# Design review: an antibody Fv against a Methylobacterium PilZ domain

## The starting design and how it sat

The starting design was an antibody Fv modelled against a PilZ domain-containing protein from Methylobacterium.

Target sequence: MGLVSARTDGHPGSRGEIILASRSPVVECRVLALTATGATLAVPAGTVVTDAITLAIAGEFVMRRCRVVWRRHRRLGVAFELPV

Starting design: VH: QVQLVQSGAEVKKPGASVKVSCKASGYTGTSLSMHWVRQAPGQGLEWMGRISVMTGVTKYAPRLQDRVTMTRDTSTSTVYMELSSLRSEDTAVYYCARGVPDSEGDLAYWGQGTTVTVSS VL: DVVMTQSPLSLPVTLGQPASISCKSSQSLLEDDGYQGLNWFQQRPGQSPRRLIYEASNRASGVPDRFSGSGSGTDFTLKISRVEAEDVGVYYCMQDLQYPYTFGQGTRLEIK

The predicted pose of the binder on its target:
């Protein structure tokens, strides 16, 4: 619980996997920023994601339901549906 | 502390299959992927593939993708690597490896290795 | 596939002296957010590999401070400031930026 929050200050590093609402393949990502309410993710070029995703972050025991709040080339901003 | 314990040495004939296990113990819910790396005698390291512990999704090295299968059993914290149609050049030590909980990425912890010998 | 090329492949070193190992990648390992997918491993005789350096320059937990990594893009260096007897072994660089992950050929460090 506390250890995950200590990485919210923009420390680069954690690996992640994005599970889409559809039956699309899992998308591997890196977590660039992480707060109690959301995250910024680095994703492969050409990645297409739905507005609702599930995010698995290395170091966490549970996956998080998220909504995509913005998209840029190779970046996603997501908001967690439940705070950490 | 995470420990990765692999199954014991195997001797196989050409054309057979081998299935090596890697059991994680200690604090195990903190990494997404288990990787397999092999090393032929006197040679360097070759990445074989990975499996997501969380989702079961795999990626395999293209050289091996027709012969390798990785599976996981979340109830026992165990990952398996199966290599089929064995050849003498598959003689190697097979390692599992995984990341740590934070930003340090992959292959931070390594199993003890499993020697697989393929001989006629 | 990203080709990782190490030099030298054999490195005899006098005890207490510095050592330097080069690793070059066939394409840049630097991402636009500053991530560098370059790692260094040590394999002592008869043992499993041990990670020394991640993200080009970060020392892994428990690794002595005589080990340091540097470089950017395609050119990377592992340095040992003062070689000790326990440093004998083979050193590998590896890229984790794209699948398949690829290793250099290895550099065998020996005490002469």

Numbering is sequential along each chain and follows no antibody scheme. Binder residues are marked VH or VL, and unmarked residues belong to the target. Every structure here, and every gain, loss or lack of change, was estimated by computation rather than measured.

VH Leu32 lay across the target strands carrying Arg15 and Ile57, while VH Arg50 paired with Glu17 and Glu28. VH Asp106 and VL Asp96 formed salt bridges with Arg15. In CDR-L1, an acidic run of VL Glu31, VL Asp32 and VL Asp33 faced Arg30, Arg74 and Arg75. Each mutant was built on, and compared with, the best design so far, called the incumbent.

## CDR-L1 and CDR-H2

The first mutant changed VL glutamate 31 to valine and VL tyrosine 35 to valine. The glutamate had paired with Arg30 and Arg74, and the tyrosine had hydrogen-bonded to Arg15 and rested against Arg30. Predicted affinity fell. The complex could not be modelled reliably, so lost polar contacts were only a plausible cause.

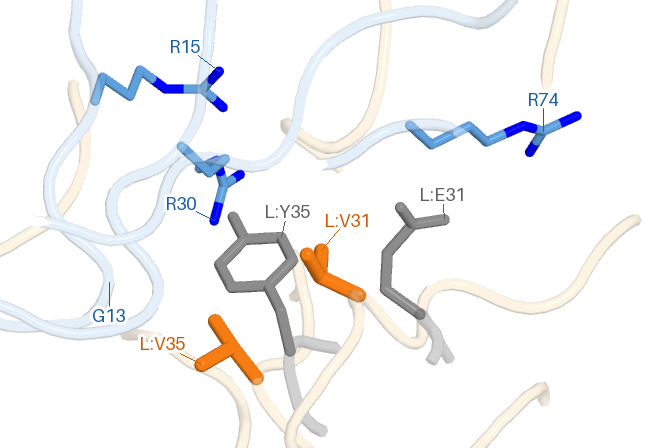
VL glutamate 31 and tyrosine 35 to valine near Arg15, Arg30 and Arg74, with old side chains gray, new ones orange and target residues blue. Throughout, dashed lines are the polar contacts of just the one model drawn; the description keeps to bonds found in a majority of the models.

VH threonine 55 to valine was paired with VL tyrosine 35 to phenylalanine. The threonine had touched Ile19, and the tyrosine Arg15 and Arg30. The calculation disfavored the pair. Each mutation removed a hydroxyl, but without a dependable structure neither loss could be blamed.

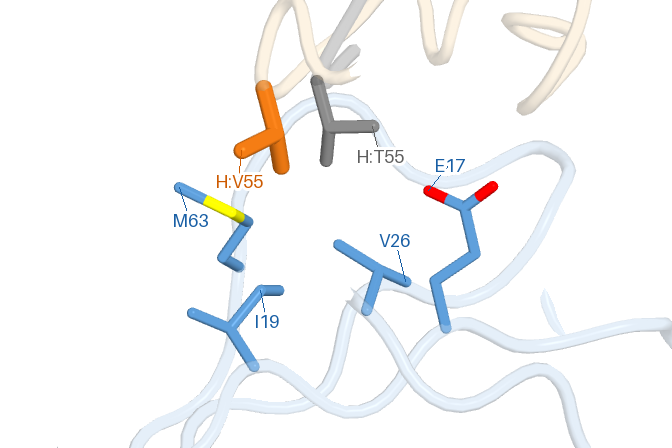
VH threonine 55 to valine, with Glu17, Ile19, Val26 and Met63.

VH valine 57 to aspartate replaced a side chain that had leaned on Val26. Predicted affinity rose, and this mutant became the incumbent. The aspartate kept that contact but sat near the like charge of Glu28, while VH Leu32 traded Ala56 for Glu17. The contacts did not explain the gain, though a polar group may have suited this spot.

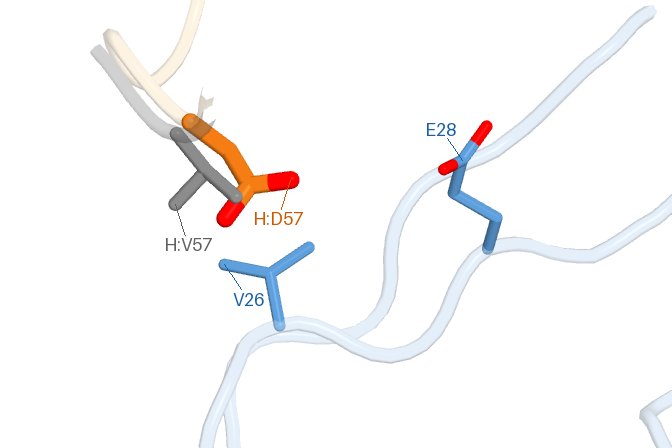
VH valine 57 to aspartate, beside Val26 and Glu28.

## The surface around Arg15 and Arg30

The next mutant combined VH leucine 32 to valine with VL glutamate 31 to tryptophan. The leucine had covered Arg15, Gly16, Glu17, Ile57 and Ala58, and the glutamate had paired with Arg74. The combination was predicted to destabilize the complex severely. The valine made no lasting contact, the tryptophan lay against Arg30, and VH Thr30 lost its backbone hydrogen bond to Gly59. Valine was probably too short to reach the strands, although the missing salt bridge could also have mattered.

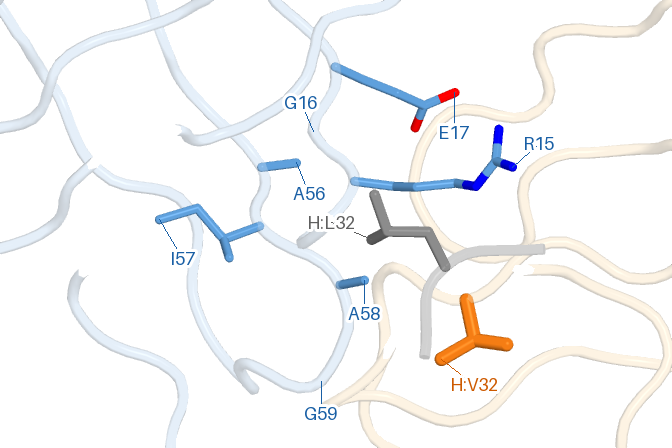
VH leucine 32 to valine, with Arg15 to Glu17 and Ala56 to Gly59.

VH glutamate 104 to tyrosine came with VL aspartate 33 to tyrosine. The glutamate had only grazed Gly13 and Arg15, whereas the aspartate had paired with Arg30 and touched Leu32. The predicted effect was positive, and both mutations were carried forward. VH Tyr104 met His11 and Gly13 and made a backbone hydrogen bond to Arg15, while VL Tyr33 spread over Pro12, Arg30, Leu32 and Ala42. Broader packing may have outweighed the lost salt bridge, but this mutant could not apportion the credit.

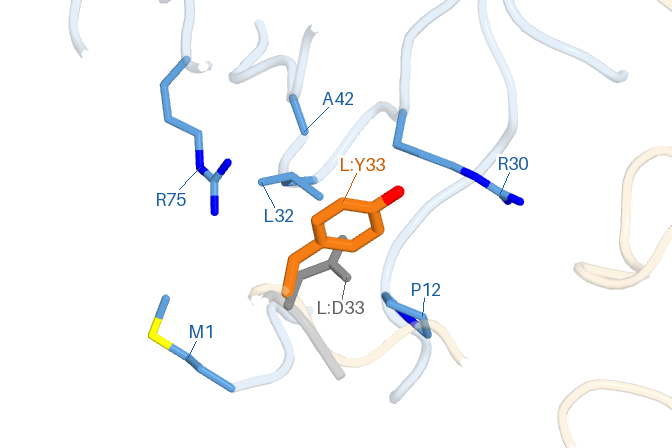
VL aspartate 33 to tyrosine near Pro12, Arg30, Leu32 and Ala42, with the old binder laid onto the new pose.

VH serine 31 to valine altered a residue with no persistent target contact. It was predicted to be harmless, and the incumbent stayed. The valine found no partner either, which probably accounted for the result, although VH Thr30 lost a contact with Glu60.

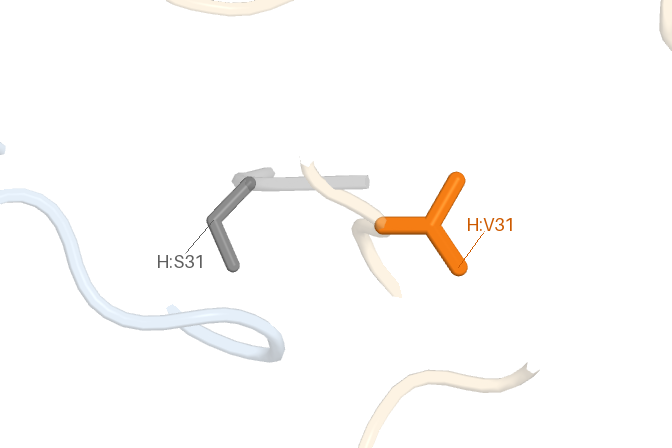
VH serine 31 to valine, with the old binder laid onto the new pose and no target residue near enough to draw.

VL tyrosine 35 to glutamine removed a ring that by then lay against Pro12 and Arg30. Predicted affinity held about level, and the tyrosine was retained. The glutamine made no consistent contact, suggesting that the ring contributed little in this background.

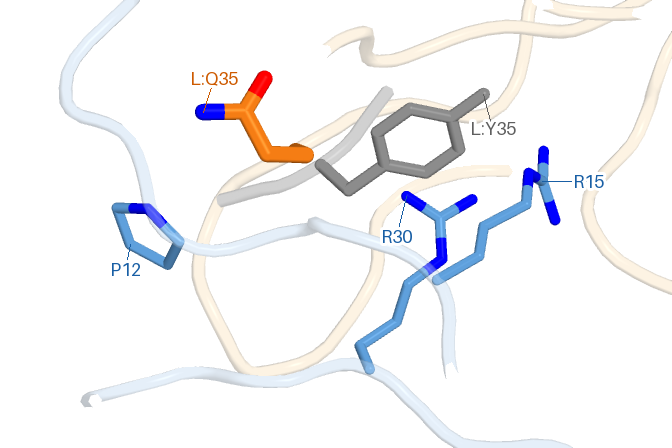
VL tyrosine 35 to glutamine, with Pro12, Arg15 and Arg30.

VL tyrosine 35 to leucine replaced the same ring, alongside VH glycine 105 to arginine at a position that had just brushed Arg15. Together they were predicted to be harmful. The leucine scarcely reached Pro12, and the new arginine sat close to Arg15 and Arg30. Since the ring had just proved dispensable, charge repulsion seemed the likelier cause, though it was not tested alone.

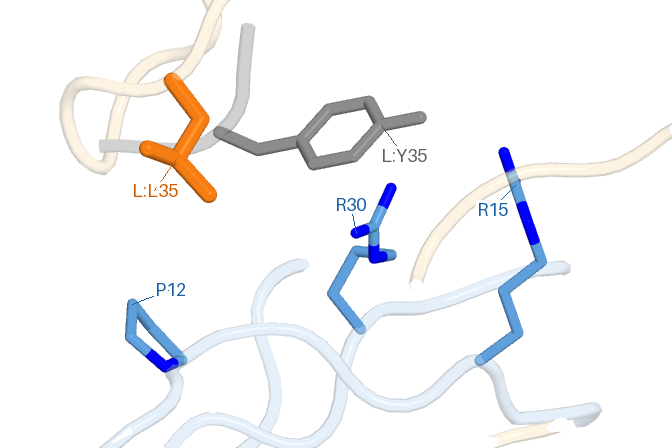
VL tyrosine 35 to leucine, with Pro12, Arg15 and Arg30.

VH glycine 105 to tyrosine put a large, uncharged side chain at that same glancing contact with Arg15. The predicted effect was neutral, and the glycine stayed. The ring settled against His11 and Pro12, while VH Pro101 lost touch with Gly59. The position apparently had room for bulk without rewarding it.

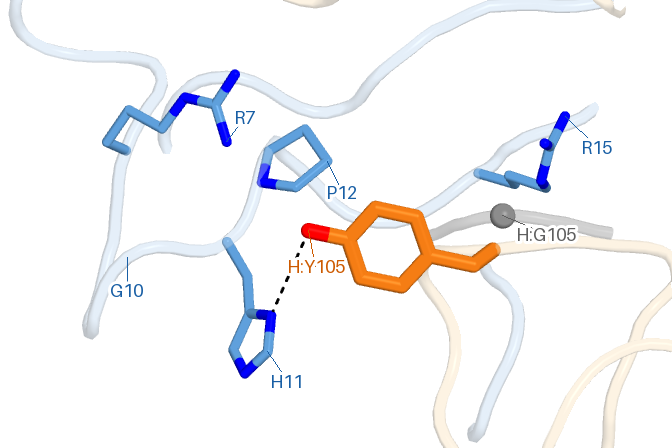
VH glycine 105 to tyrosine, near His11, Pro12 and Arg15.

## CDR-H2 at Val26

VH aspartate 57 to asparagine removed the charge from the residue resting on Val26. The calculation had no clear preference, so the aspartate remained. Asparagine kept the contact, which suggested that the earlier gain over valine owed more to polarity or shape than to negative charge.

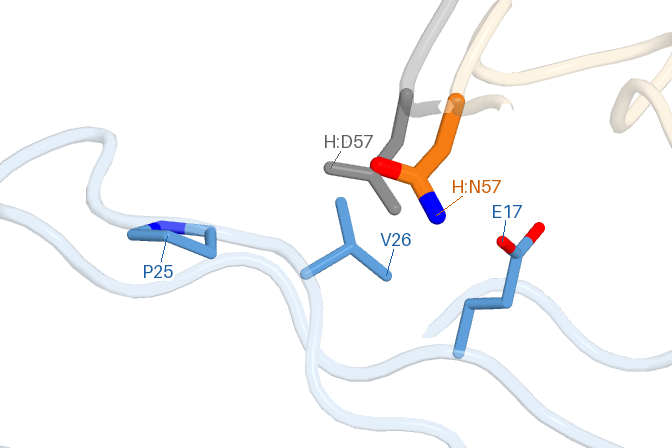
VH aspartate 57 to asparagine, with Glu17, Pro25 and Val26.

## CDR-H3 and CDR-L1 at the target's arginines

VH tyrosine 104 to leucine replaced the residue that had touched His11 and Gly13 and bonded through its backbone to Arg15. It was predicted to stabilize the complex, giving a new incumbent. Leucine kept the bond and fitted against Gly13, Ser14, Arg15 and Arg30, and VH Pro101 gained a backbone hydrogen bond to Ser14. The smaller, branched side chain probably let the loop sit more snugly along the strand.

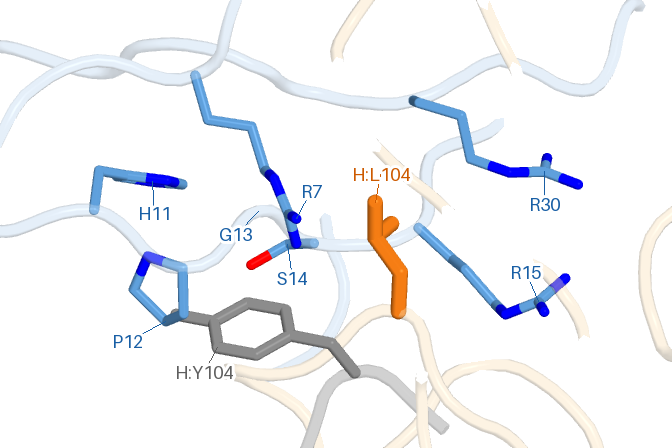
VH tyrosine 104 to leucine, with His11 to Arg15 and Arg30.

VL tyrosine 33 to aspartate restored the starting residue where the ring had covered Arg30, Leu32 and Ala42. Predicted affinity was essentially unchanged, and the incumbent kept its tyrosine. The aspartate touched Leu32, and both it and VL Glu31 formed salt bridges with Arg30. Charge pairing and aromatic packing seemed to be worth about the same here.

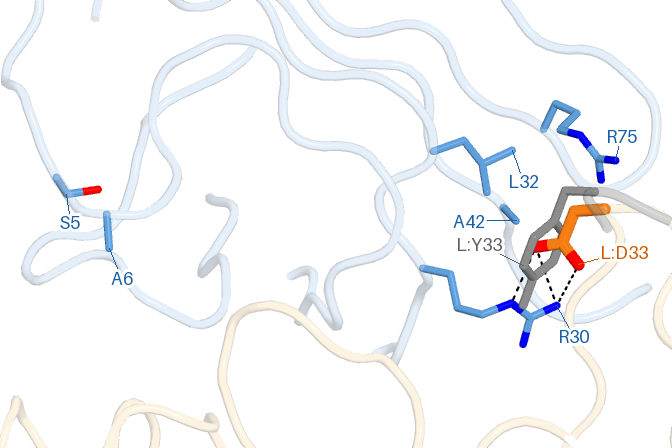
VL tyrosine 33 to aspartate, near Arg30, Leu32, Ala42 and Arg75.

VH aspartate 106 to glycine and VL glutamate 31 to proline changed the salt-bridge partners of Arg15 and Arg74, respectively. The predicted effect was negative. The glycine hardly reached Arg15, the proline held no contact, and the Fv shifted on the target, losing the bond from VH Pro101 to Ser14. Lost charge pairing was a likely cause, though glycine and proline could also have altered the loop shapes.

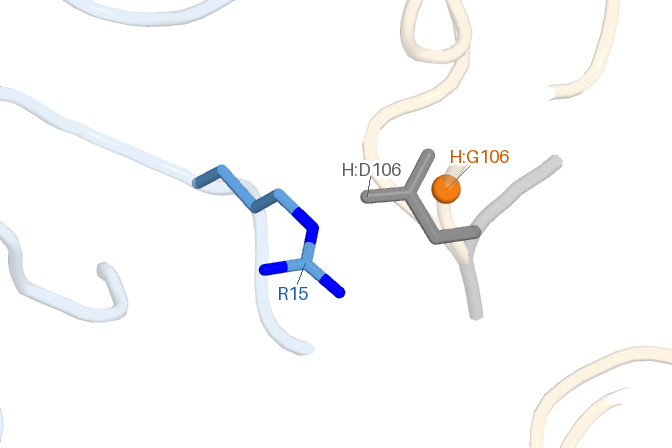
VH aspartate 106 to glycine, beside Arg15.

## The VH loops along Ser14, Glu17 and the Ala58 to Met63 loop

VH serine 31 to leucine was combined with VH serine 52 to glutamine. The former serine had skimmed Ala58, and the latter had hydrogen-bonded to Glu17. Predicted affinity fell sharply. The leucine reached Phe61, Val62 and Met63, and the glutamine kept the bond and added Val26. However, the Fv moved, parting VH Leu32 from Gly16 and Ile57, and VH Arg50 from Glu17. One or both larger side chains may have pushed it out of a better fit.

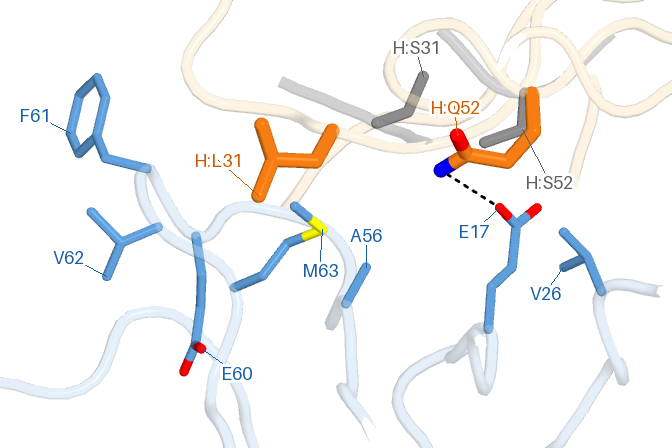
VH serine 31 to leucine and serine 52 to glutamine near Glu17, Val26 and Phe61 to Met63, with the old binder laid onto the new pose.

VH proline 101 to asparagine changed a residue that had lain against Ala58 and Gly59 and made a backbone hydrogen bond to Ser14. It was disfavored by the calculation. Asparagine preserved the packing but lost the bond, perhaps because the proline ring had held the backbone in position.

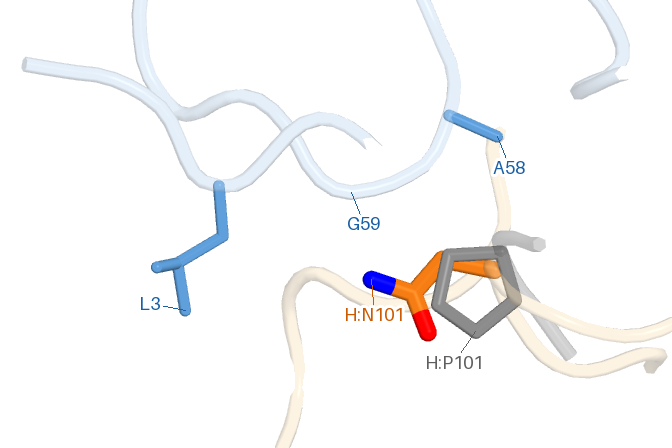
VH proline 101 to asparagine, with Leu3, Ala58 and Gly59.

VH serine 103 to tyrosine enlarged a residue in faint contact with Gly13. This mutation was predicted to be harmful. The ring lay on Gly13 and Ser14, but VH Pro101 lost Ser14 and Ala58, and VH Leu104 also lost Ser14. The tyrosine seemed to gain its contacts at its neighbors' expense.

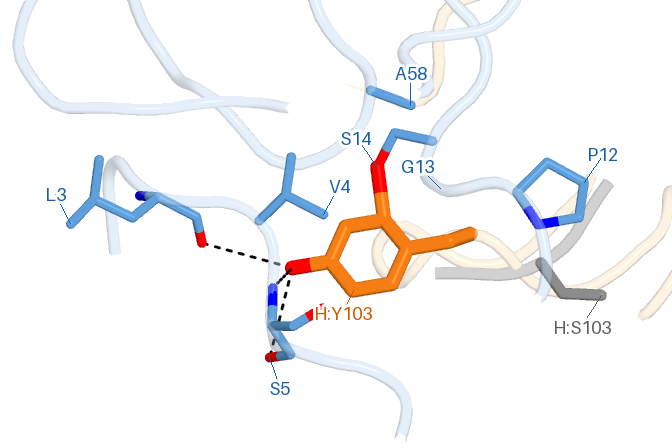
VH serine 103 to tyrosine, near Pro12, Gly13, Ser14 and Ala58.

VH threonine 30 to isoleucine was joined with VL tyrosine 33 to aspartate. The threonine had only brushed Gly59, while the tyrosine had covered Arg30, Leu32 and Ala42. The pair was predicted to be helpful and became the incumbent. The isoleucine nestled among Ala56, Ile57 and Glu60 to Met63, with backbone-to-backbone hydrogen bonds to Gly59 and Glu60. The aspartate paired with Arg30, and Glu17 lost VH Arg50 and VH Thr55 as bonding partners but gained VH Ser33. Because the VL mutation alone had been neutral on the same incumbent, the gain probably came from the isoleucine anchoring CDR-H1 to this largely hydrophobic patch.

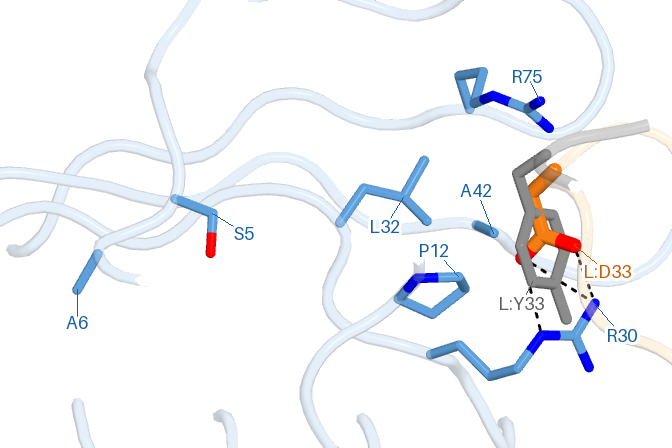
VL tyrosine 33 to aspartate, with Pro12, Arg30, Leu32 and Ala42.

## The whole interface

That last mutant was the best overall, with a confidently modelled interface and a predicted affinity far above that of the start. It carried VH threonine 30 to isoleucine, VH valine 57 to aspartate and VH glutamate 104 to leucine, while VL ended as it began.

Final design: VH: QVQLVQSGAEVKKPGASVKVSCKASGYTGISLSMHWVRQAPGQGLEWMGRISVMTGDTKYAPRLQDRVTMTRDTSTSTVYMELSSLRSEDTAVYYCARGVPDSLGDLAYWGQGTTVTVSS VL: DVVMTQSPLSLPVTLGQPASISCKSSQSLLEDDGYQGLNWFQQRPGQSPRRLIYEASNRASGVPDRFSGSGSGTDFTLKISRVEAEDVGVYYCMQDLQYPYTFGQGTRLEIK

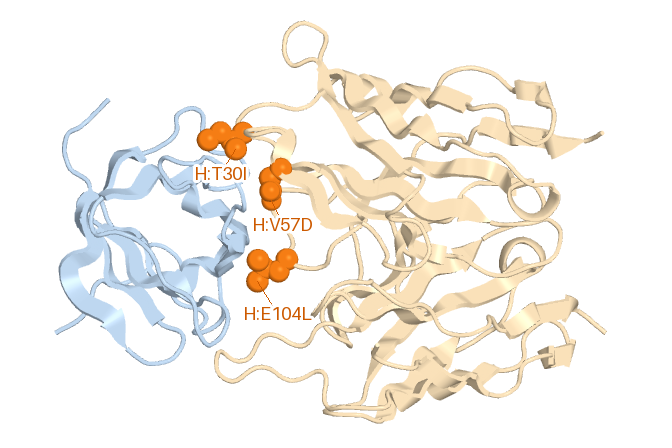
The whole final complex, with the target pale blue, the binder pale orange and side chains that differ from the start as orange spheres.

The predictions favored aliphatic side chains at three places: VH Ile30 against Ala56 to Met63, VH Leu32 across the strands, and VH Leu104 along Pro12 to Arg15. They also preferred proline at VH 101 and a small polar residue, aspartate or asparagine, at VH 57. Around these, the favored designs kept acidic residues facing the target's arginines and hydrogen-bond donors facing Glu17 and Glu28. VL 33 accepted aspartate or tyrosine, and glutamine at VL 35 and tyrosine at VH 105 were each tolerated.

The calculations argued against a bulky ring at VH 103. With less certainty, because the mutations came in pairs, they also argued against shortening VH Leu32, enlarging VH 31 and VH 52 together, removing the acids at VL 31 and VH 106, or placing a positive charge beside Arg15 and Arg30.